# Designing a minibinder for bacteriohemerythrin

Target, bacteriohemerythrin from Desulfuromonadia: MPIIEWDKKFELGMQPFDEHHKHLVSLLNEVYDDFAGGSDREALGIVLDMLIDYAMNHFAAEELRMGLHEYPQFRQHCEEHDKFYRRIVEIQNNFHMGKGDLSLEVMNFLGSWLSEHILKSDADYGRFAVGLPPVAG

Starting binder: SYEFELEKVEEEFHAVVKMLKRNMSGHPRFKEVIRWIRREYKKIRNIADNVEPGEEEEALREMREIVERARRVVREEIRRARQ

Structure prediction before any mutation:
Amino acid sequence: MPIIEWDKKFELGMQPFDEHHKHLVSLLNEVYDDFAGGSDREALGIVLDMLIDYAMNHFAAEELRMGLHEYPQFRQHCEEHDKFYRRIVEIQNNFHMGKGDLSLEVMNFLGSWLSEHILKSDADYGRFAVGLPPVAG
Amino acid sequence: SYEFELEKVEEEFHAVVKMLKRNMSGHPRFKEVIRWIRREYKKIRNIADNVEPGEEEEALREMREIVERARRVVREEIRRARQ
């Protein structure tokens, strides 16, 4: 069973962000599958690195659009991104330095955070952005 | 766009990792090959993290060469493992 079951409720109607969210969920599920299946540490590390890199790109793209739209909760949203990113980089560093393995507690935290962030914080931005013209780009 | 092409490069590299995992995860050489693959991924990330305006096409070309080399190496390792 994947740690996040993708469902239409995650589709906020905001491209390319809906595709980004779908891919983030897919990468996280792959990290979980590798963790739960006892995959080789180097293989797990590659997928973890890919998840983090993709998250960085996605957060930057969201923040750029939110800034251009003058989204009222922009700074609060960026702070959520910063806190999550710092946590996942800490997990990444500990994992690669041999100071800790992933745990079910860590995986459940990542799954819950991503689900709640998309369904609450990103959805709030989606409701704000409804009917706004596309930003120049 | 550069962002779209970069995403495609990363997806293609990910597919190489999946191919290796599916076909060699229990093989004695798996650790050595996956470790090499991780170093190739780091090269891709280094190029992507350091691209400057106007260098996008060259950066993509370099990253694609890394992907193609990784694909060839992994296919050969799988072929040898089956002999």

All structures and binding effects described here are computed, not measured.

## The binder's N-terminus and second helix

Problem: Binder Glu3 has no steady target contact. What follows from changing glutamate 3 to leucine?

Solution: Computed binding goes up, and this variant becomes the parent, the design on which further replacements are made. Leu3 also lacks a steady contact, so the cause is unclear. Nearby, binder Glu7 meets target His20, Glu11 hydrogen-bonds to target Tyr54, and Glu10 approaches the like-charged target Asp53.

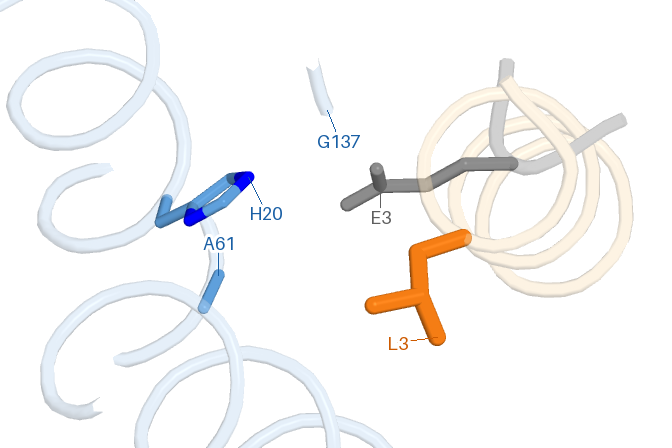
Glutamate 3 (gray) to leucine (orange), with target His20, Ala61 and Gly137 (blue). In every panel, a dashed line is a polar contact in that particular model; the description keeps to bonds found in a majority of the models.

Problem: Binder Ser1 grazes target Gly137, while Tyr41 rests against target Ile46, Asp49 and Met50 and hydrogen-bonds to Asp53. What about serine 1 to leucine with tyrosine 41 to glutamate?

Solution: Computed binding drops sharply, and the parent stays. The variant cannot be placed reliably on the target. Trading an aromatic ring for a negative charge beside aspartates is a plausible cause, though the replacements are not separated.

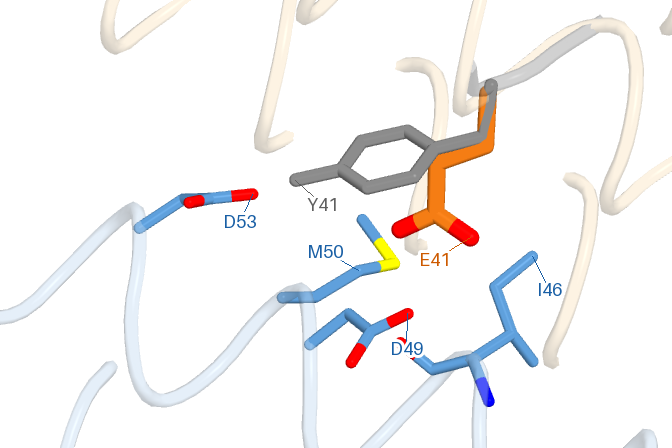
Tyrosine 41 to glutamate, overlaid on the parent's pose, with target Ile46, Asp49, Met50 and Asp53.

## Around target Glu30

Problem: Binder His14 touches target His23, Leu27 and Met50 and hydrogen-bonds to Glu30. How does histidine 14 to tryptophan fare?

Solution: It is expected to hurt and is not kept. Tryptophan retains those neighbors and reaches target Val47, but loses the hydrogen bond, which the added bulk apparently cannot make up for.

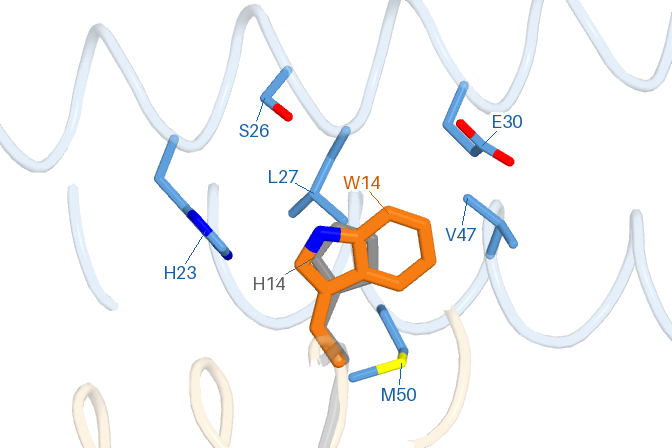
Histidine 14 to tryptophan, with target His23, Leu27, Glu30, Val47 and Met50.

Problem: Starting from the same contacts, what does histidine 14 to asparagine do?

Solution: Computed binding falls steeply, so His14 stays. Asparagine keeps the bond to target Glu30 and contact with Met50, but leaves His23 and Leu27, and neighboring contacts rearrange. Histidine probably suits this site by supplying both a ring for packing and a hydrogen bond.

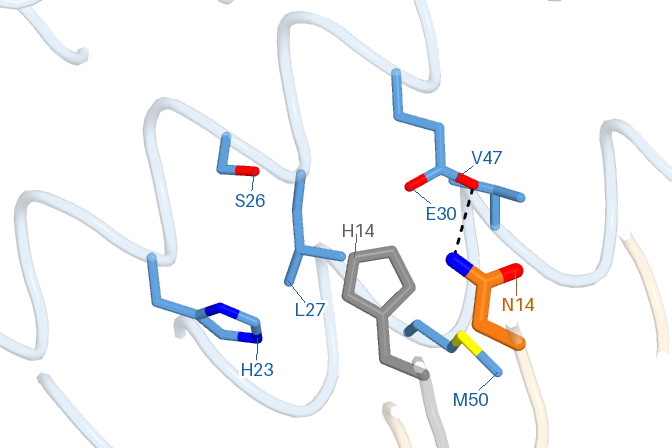
Histidine 14 to asparagine, with target His23, Leu27, Glu30 and Met50.

Problem: Binder Lys18 only brushes target Glu30. What comes of lysine 18 to tyrosine?

Solution: Computed binding goes down, and the lysine remains. The binder adopts a different pose, with Tyr18 hydrogen-bonding to target Asp53 and lying against Met56 and Asn57. The ring may favor a competing, poorer arrangement.

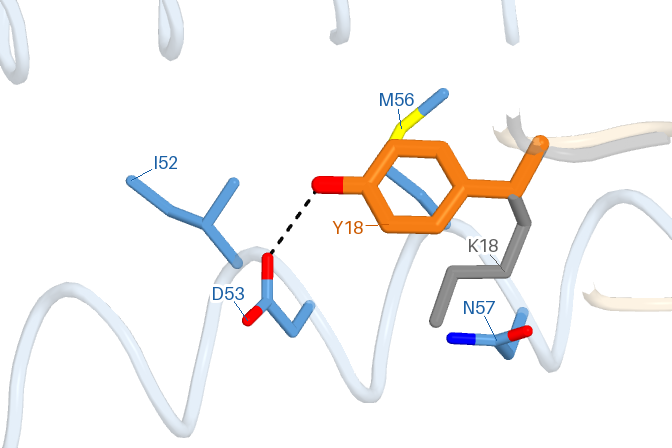
Lysine 18 to tyrosine, with the parent overlaid on the new pose, beside target Ile52, Asp53, Met56 and Asn57.

## The first helix and the target's acidic residues

Problem: Binder Leu3 has no consistent target partner. What is the effect of leucine 3 to serine?

Solution: The replacement is expected to hurt and is dropped. Serine finds no partner either, and binder Glu11 loses its packing against target Tyr54. Direct contacts do not explain this, though leucine may better support the start of the helix.

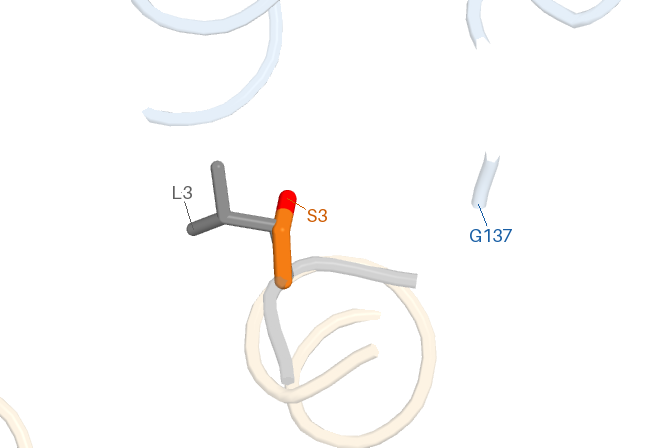
Leucine 3 to serine, with target Gly137.

Problem: Binder Lys21 forms salt bridges with target Glu30 and Asp34, and binder Arg45 lies against target Asp53 in another. What about lysine 21 to serine with arginine 45 to lysine?

Solution: Computed binding goes far down, and neither is kept. Ser21 merely grazes target Ala43, while Lys45 still pairs with Asp53. The lost Lys21 bridges are the likelier cause, but either replacement could contribute.

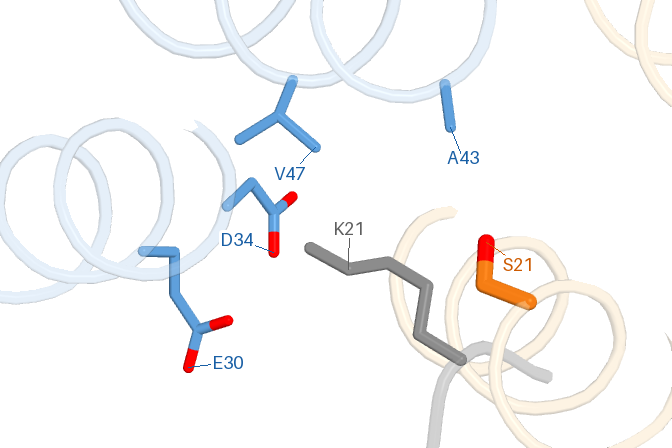
Lysine 21 to serine, with target Glu30, Asp34, Ala43 and Val47.

Problem: Binder Glu10 sits near target Asp53, and binder Arg35 touches target Glu42. How do glutamate 10 to methionine and arginine 35 to tyrosine fare together?

Solution: The pair is expected to help, and both enter the parent. Met10 lies against target Asp53 and Tyr54, while Tyr35 skims Glu42. Binder Phe4 also gains contact with target Phe17 and Ala61. Exchanging charge repulsion for packing may explain the gain, although this variant alone cannot assign credit.

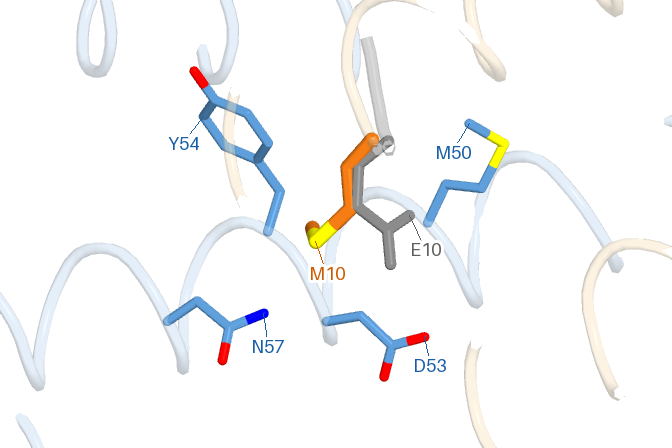
Glutamate 10 to methionine, with target Met50, Asp53, Tyr54 and Asn57.

## Around target Tyr54, Asn57 and Ile46

Problem: Binder Leu3 now touches target Ala60 and Ala61. Binder Glu7 contacts target His20, Tyr54, Asn57 and His58, hydrogen-bonding to the His58 backbone. What follows from leucine 3 to tyrosine with glutamate 7 to aspartate?

Solution: Computed binding goes down, leaving the parent unchanged. Tyr3 adds contact with target Leu64 and a backbone hydrogen bond to Asn57. Asp7 hydrogen-bonds to target His20 and Asn57 but no longer reaches His58. The shorter side chain may fill its site poorly, though the tyrosine could also be responsible.

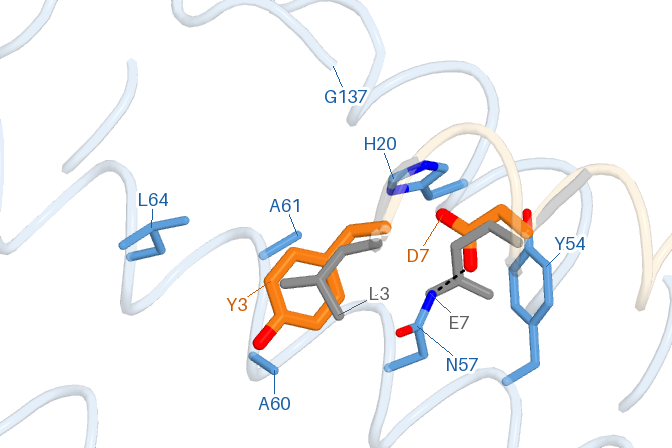
Leucine 3 to tyrosine and glutamate 7 to aspartate, with target His20, Tyr54, Asn57, Ala60, Ala61 and Leu64.

Problem: Binder Leu6 leans on target Asn57. What does leucine 6 to phenylalanine do?

Solution: Computed binding is about the same, and leucine stays. The ring touches the same residue, while a few contacts elsewhere lapse, including the bridge from binder Arg38 to target Asp49. Extra bulk seems to find nothing more to hold.

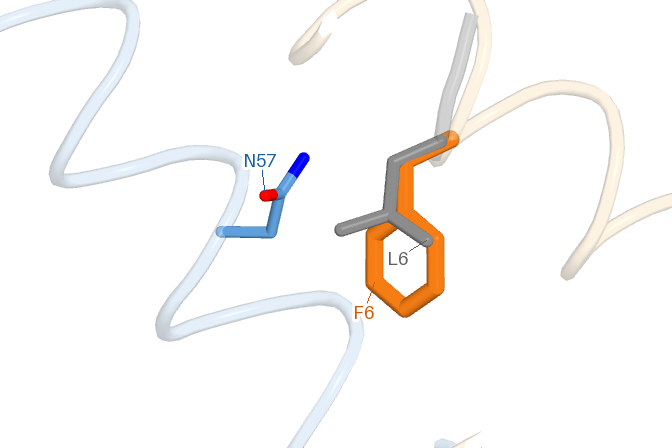
Leucine 6 to phenylalanine, with target Asn57.

Problem: Binder Ile34 nestles against target Glu42, Ala43 and Ile46. What comes of isoleucine 34 to alanine?

Solution: This is expected to hurt, so Ile34 remains. Alanine scarcely reaches Glu42 and Ile46, and binder Lys31 loses its salt bridge to target Asp40. A methyl group is probably too small for this patch.

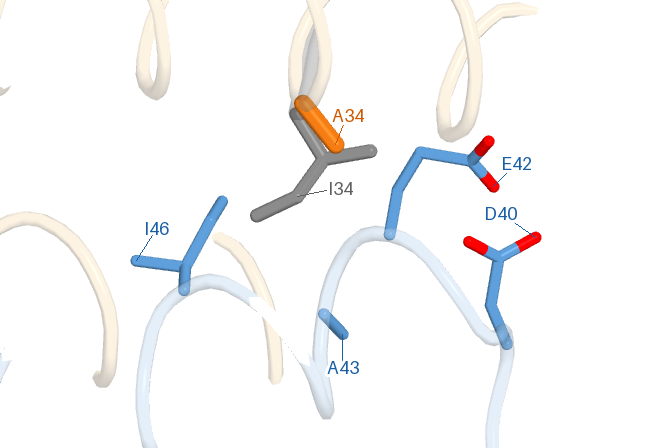
Isoleucine 34 to alanine, with target Asp40, Glu42, Ala43 and Ile46.

Problem: Binder Glu11 touches target His23 and Tyr54, hydrogen-bonding to the latter. How does glutamate 11 to isoleucine fare?

Solution: Computed binding declines, and the variant is set aside. Isoleucine keeps both neighbors but cannot form the hydrogen bond. That loss may be the cause, though contacts also shift along the helix.

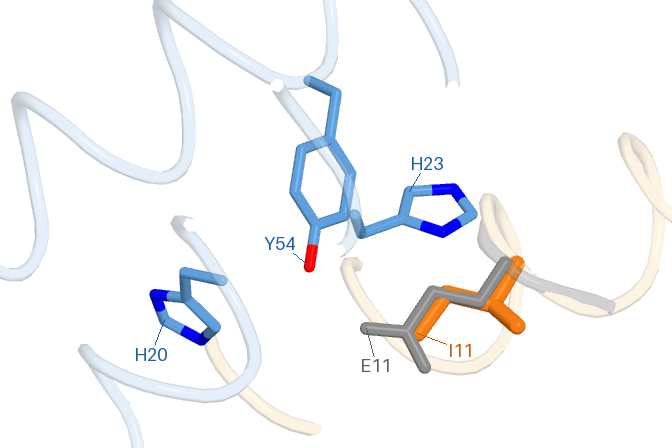
Glutamate 11 to isoleucine, with target His20, His23 and Tyr54.

Problem: Binder Glu7 still lies among target His20, Tyr54, Asn57 and His58, bonded to the His58 backbone. What about glutamate 7 to leucine?

Solution: Computed binding goes up, and Leu7 joins the parent. It touches the same residues without the hydrogen bond. This largely aromatic site probably prefers a nonpolar side chain, which fills it without the cost of stripping water from a charge.

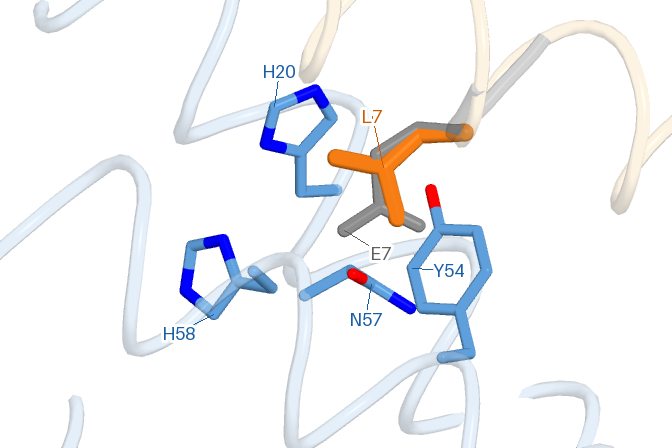
Glutamate 7 to leucine, with target His20, Tyr54, Asn57 and His58.

## Around target Glu42 and Phe17

Problem: With binder Ile34 against target Glu42, Ala43 and Ile46, what is the effect of isoleucine 34 to phenylalanine?

Solution: It is expected to hurt and is not carried forward. The ring keeps Ala43 and Ile46 but leaves Glu42, and binder Phe13 and Phe30 lose target Met50 and Asp40, respectively. Together with the alanine variant, this suggests a site suited to a medium-sized side chain.

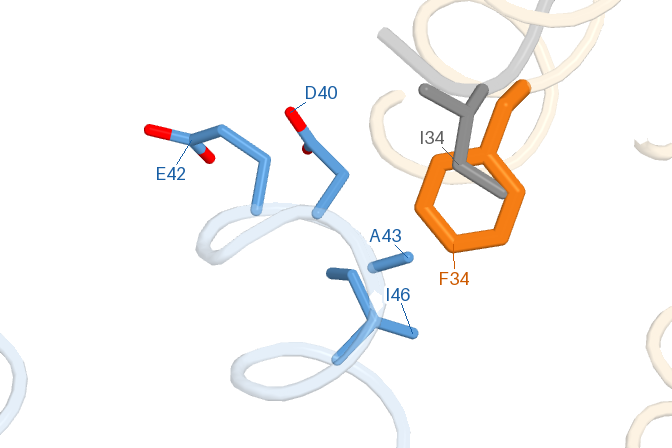
Isoleucine 34 to phenylalanine, with target Asp40, Glu42, Ala43 and Ile46.

Problem: Binder Tyr35 now rests on target Glu42. What does changing tyrosine 35 to arginine do?

Solution: Computed binding hardly moves, and Tyr35 stays. Arginine touches Glu42 as well. This reversal suggests that Met10 supplies most of the earlier paired gain.

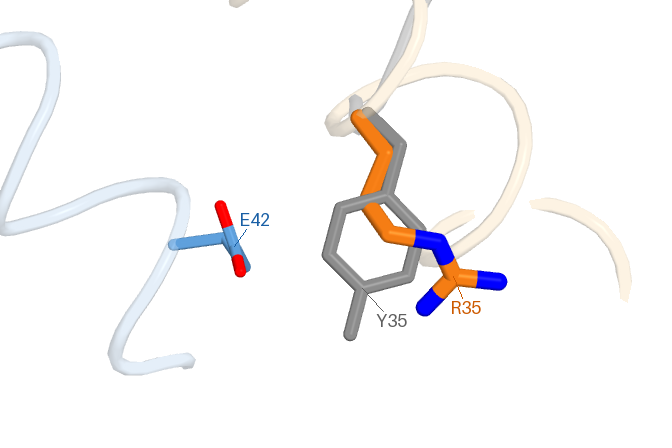
Tyrosine 35 to arginine, with target Glu42.

Problem: Binder Phe4 contacts target Pro16, Phe17, His20, Ala61 and Gly137. Binder Arg38 bridges to target Glu42 and Asp49 and touches Ile46. What follows from phenylalanine 4 to aspartate with arginine 38 to lysine?

Solution: Little change in binding is predicted, and the parent stands. Asp4 keeps Pro16 and hydrogen-bonds to His20, while Lys38 keeps Glu42 and Ile46. The new bond may offset the lost contacts, but the individual effects are unresolved.

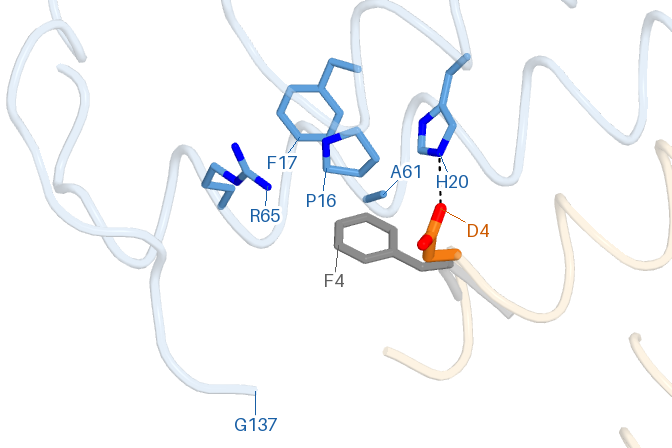
Phenylalanine 4 to aspartate, with target Pro16, Phe17, His20, Ala61, Arg65 and Gly137.

## The whole interface

The best design overall: SYLFELLKVMEEFHAVVKMLKRNMSGHPRFKEVIYWIRREYKKIRNIADNVEPGEEEEALREMREIVERARRVVREEIRRARQ

It carries glutamate 3 to leucine, glutamate 7 to leucine, glutamate 10 to methionine and arginine 35 to tyrosine. Its computed binding is far better than the starting binder's, and its interface is predicted with confidence.

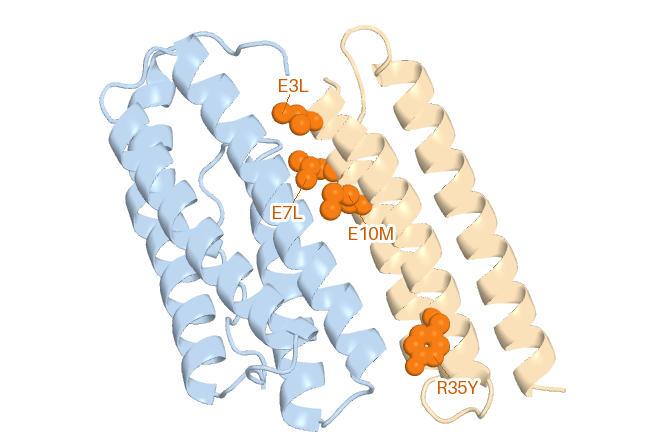
The final complex, with the target pale blue, the binder pale orange and side chains that differ from the start as orange spheres.

On the binder's first helix, the predictions favor nonpolar side chains over glutamate at Leu3 near target Ala60 and Ala61, Leu7 among His20, Tyr54 and His58, and probably Met10 beside Asp53. They favor hydrogen bonding further along, from Glu11 to target Tyr54 and from the His14 ring to target Glu30.

On the second helix, they favor medium-sized Ile34 against target Ile46. Paired replacements also suggest keeping aromatic Tyr41 by target Met50 and Asp53 and, back on the first helix, positive Lys21 by target Glu30 and Asp34. Binder positions 6 and 35 appear tolerant. The predictions argue against resizing positions 14 or 34, putting tyrosine at 18 and, more tentatively, placing negative charge near target Asp49 and Asp53.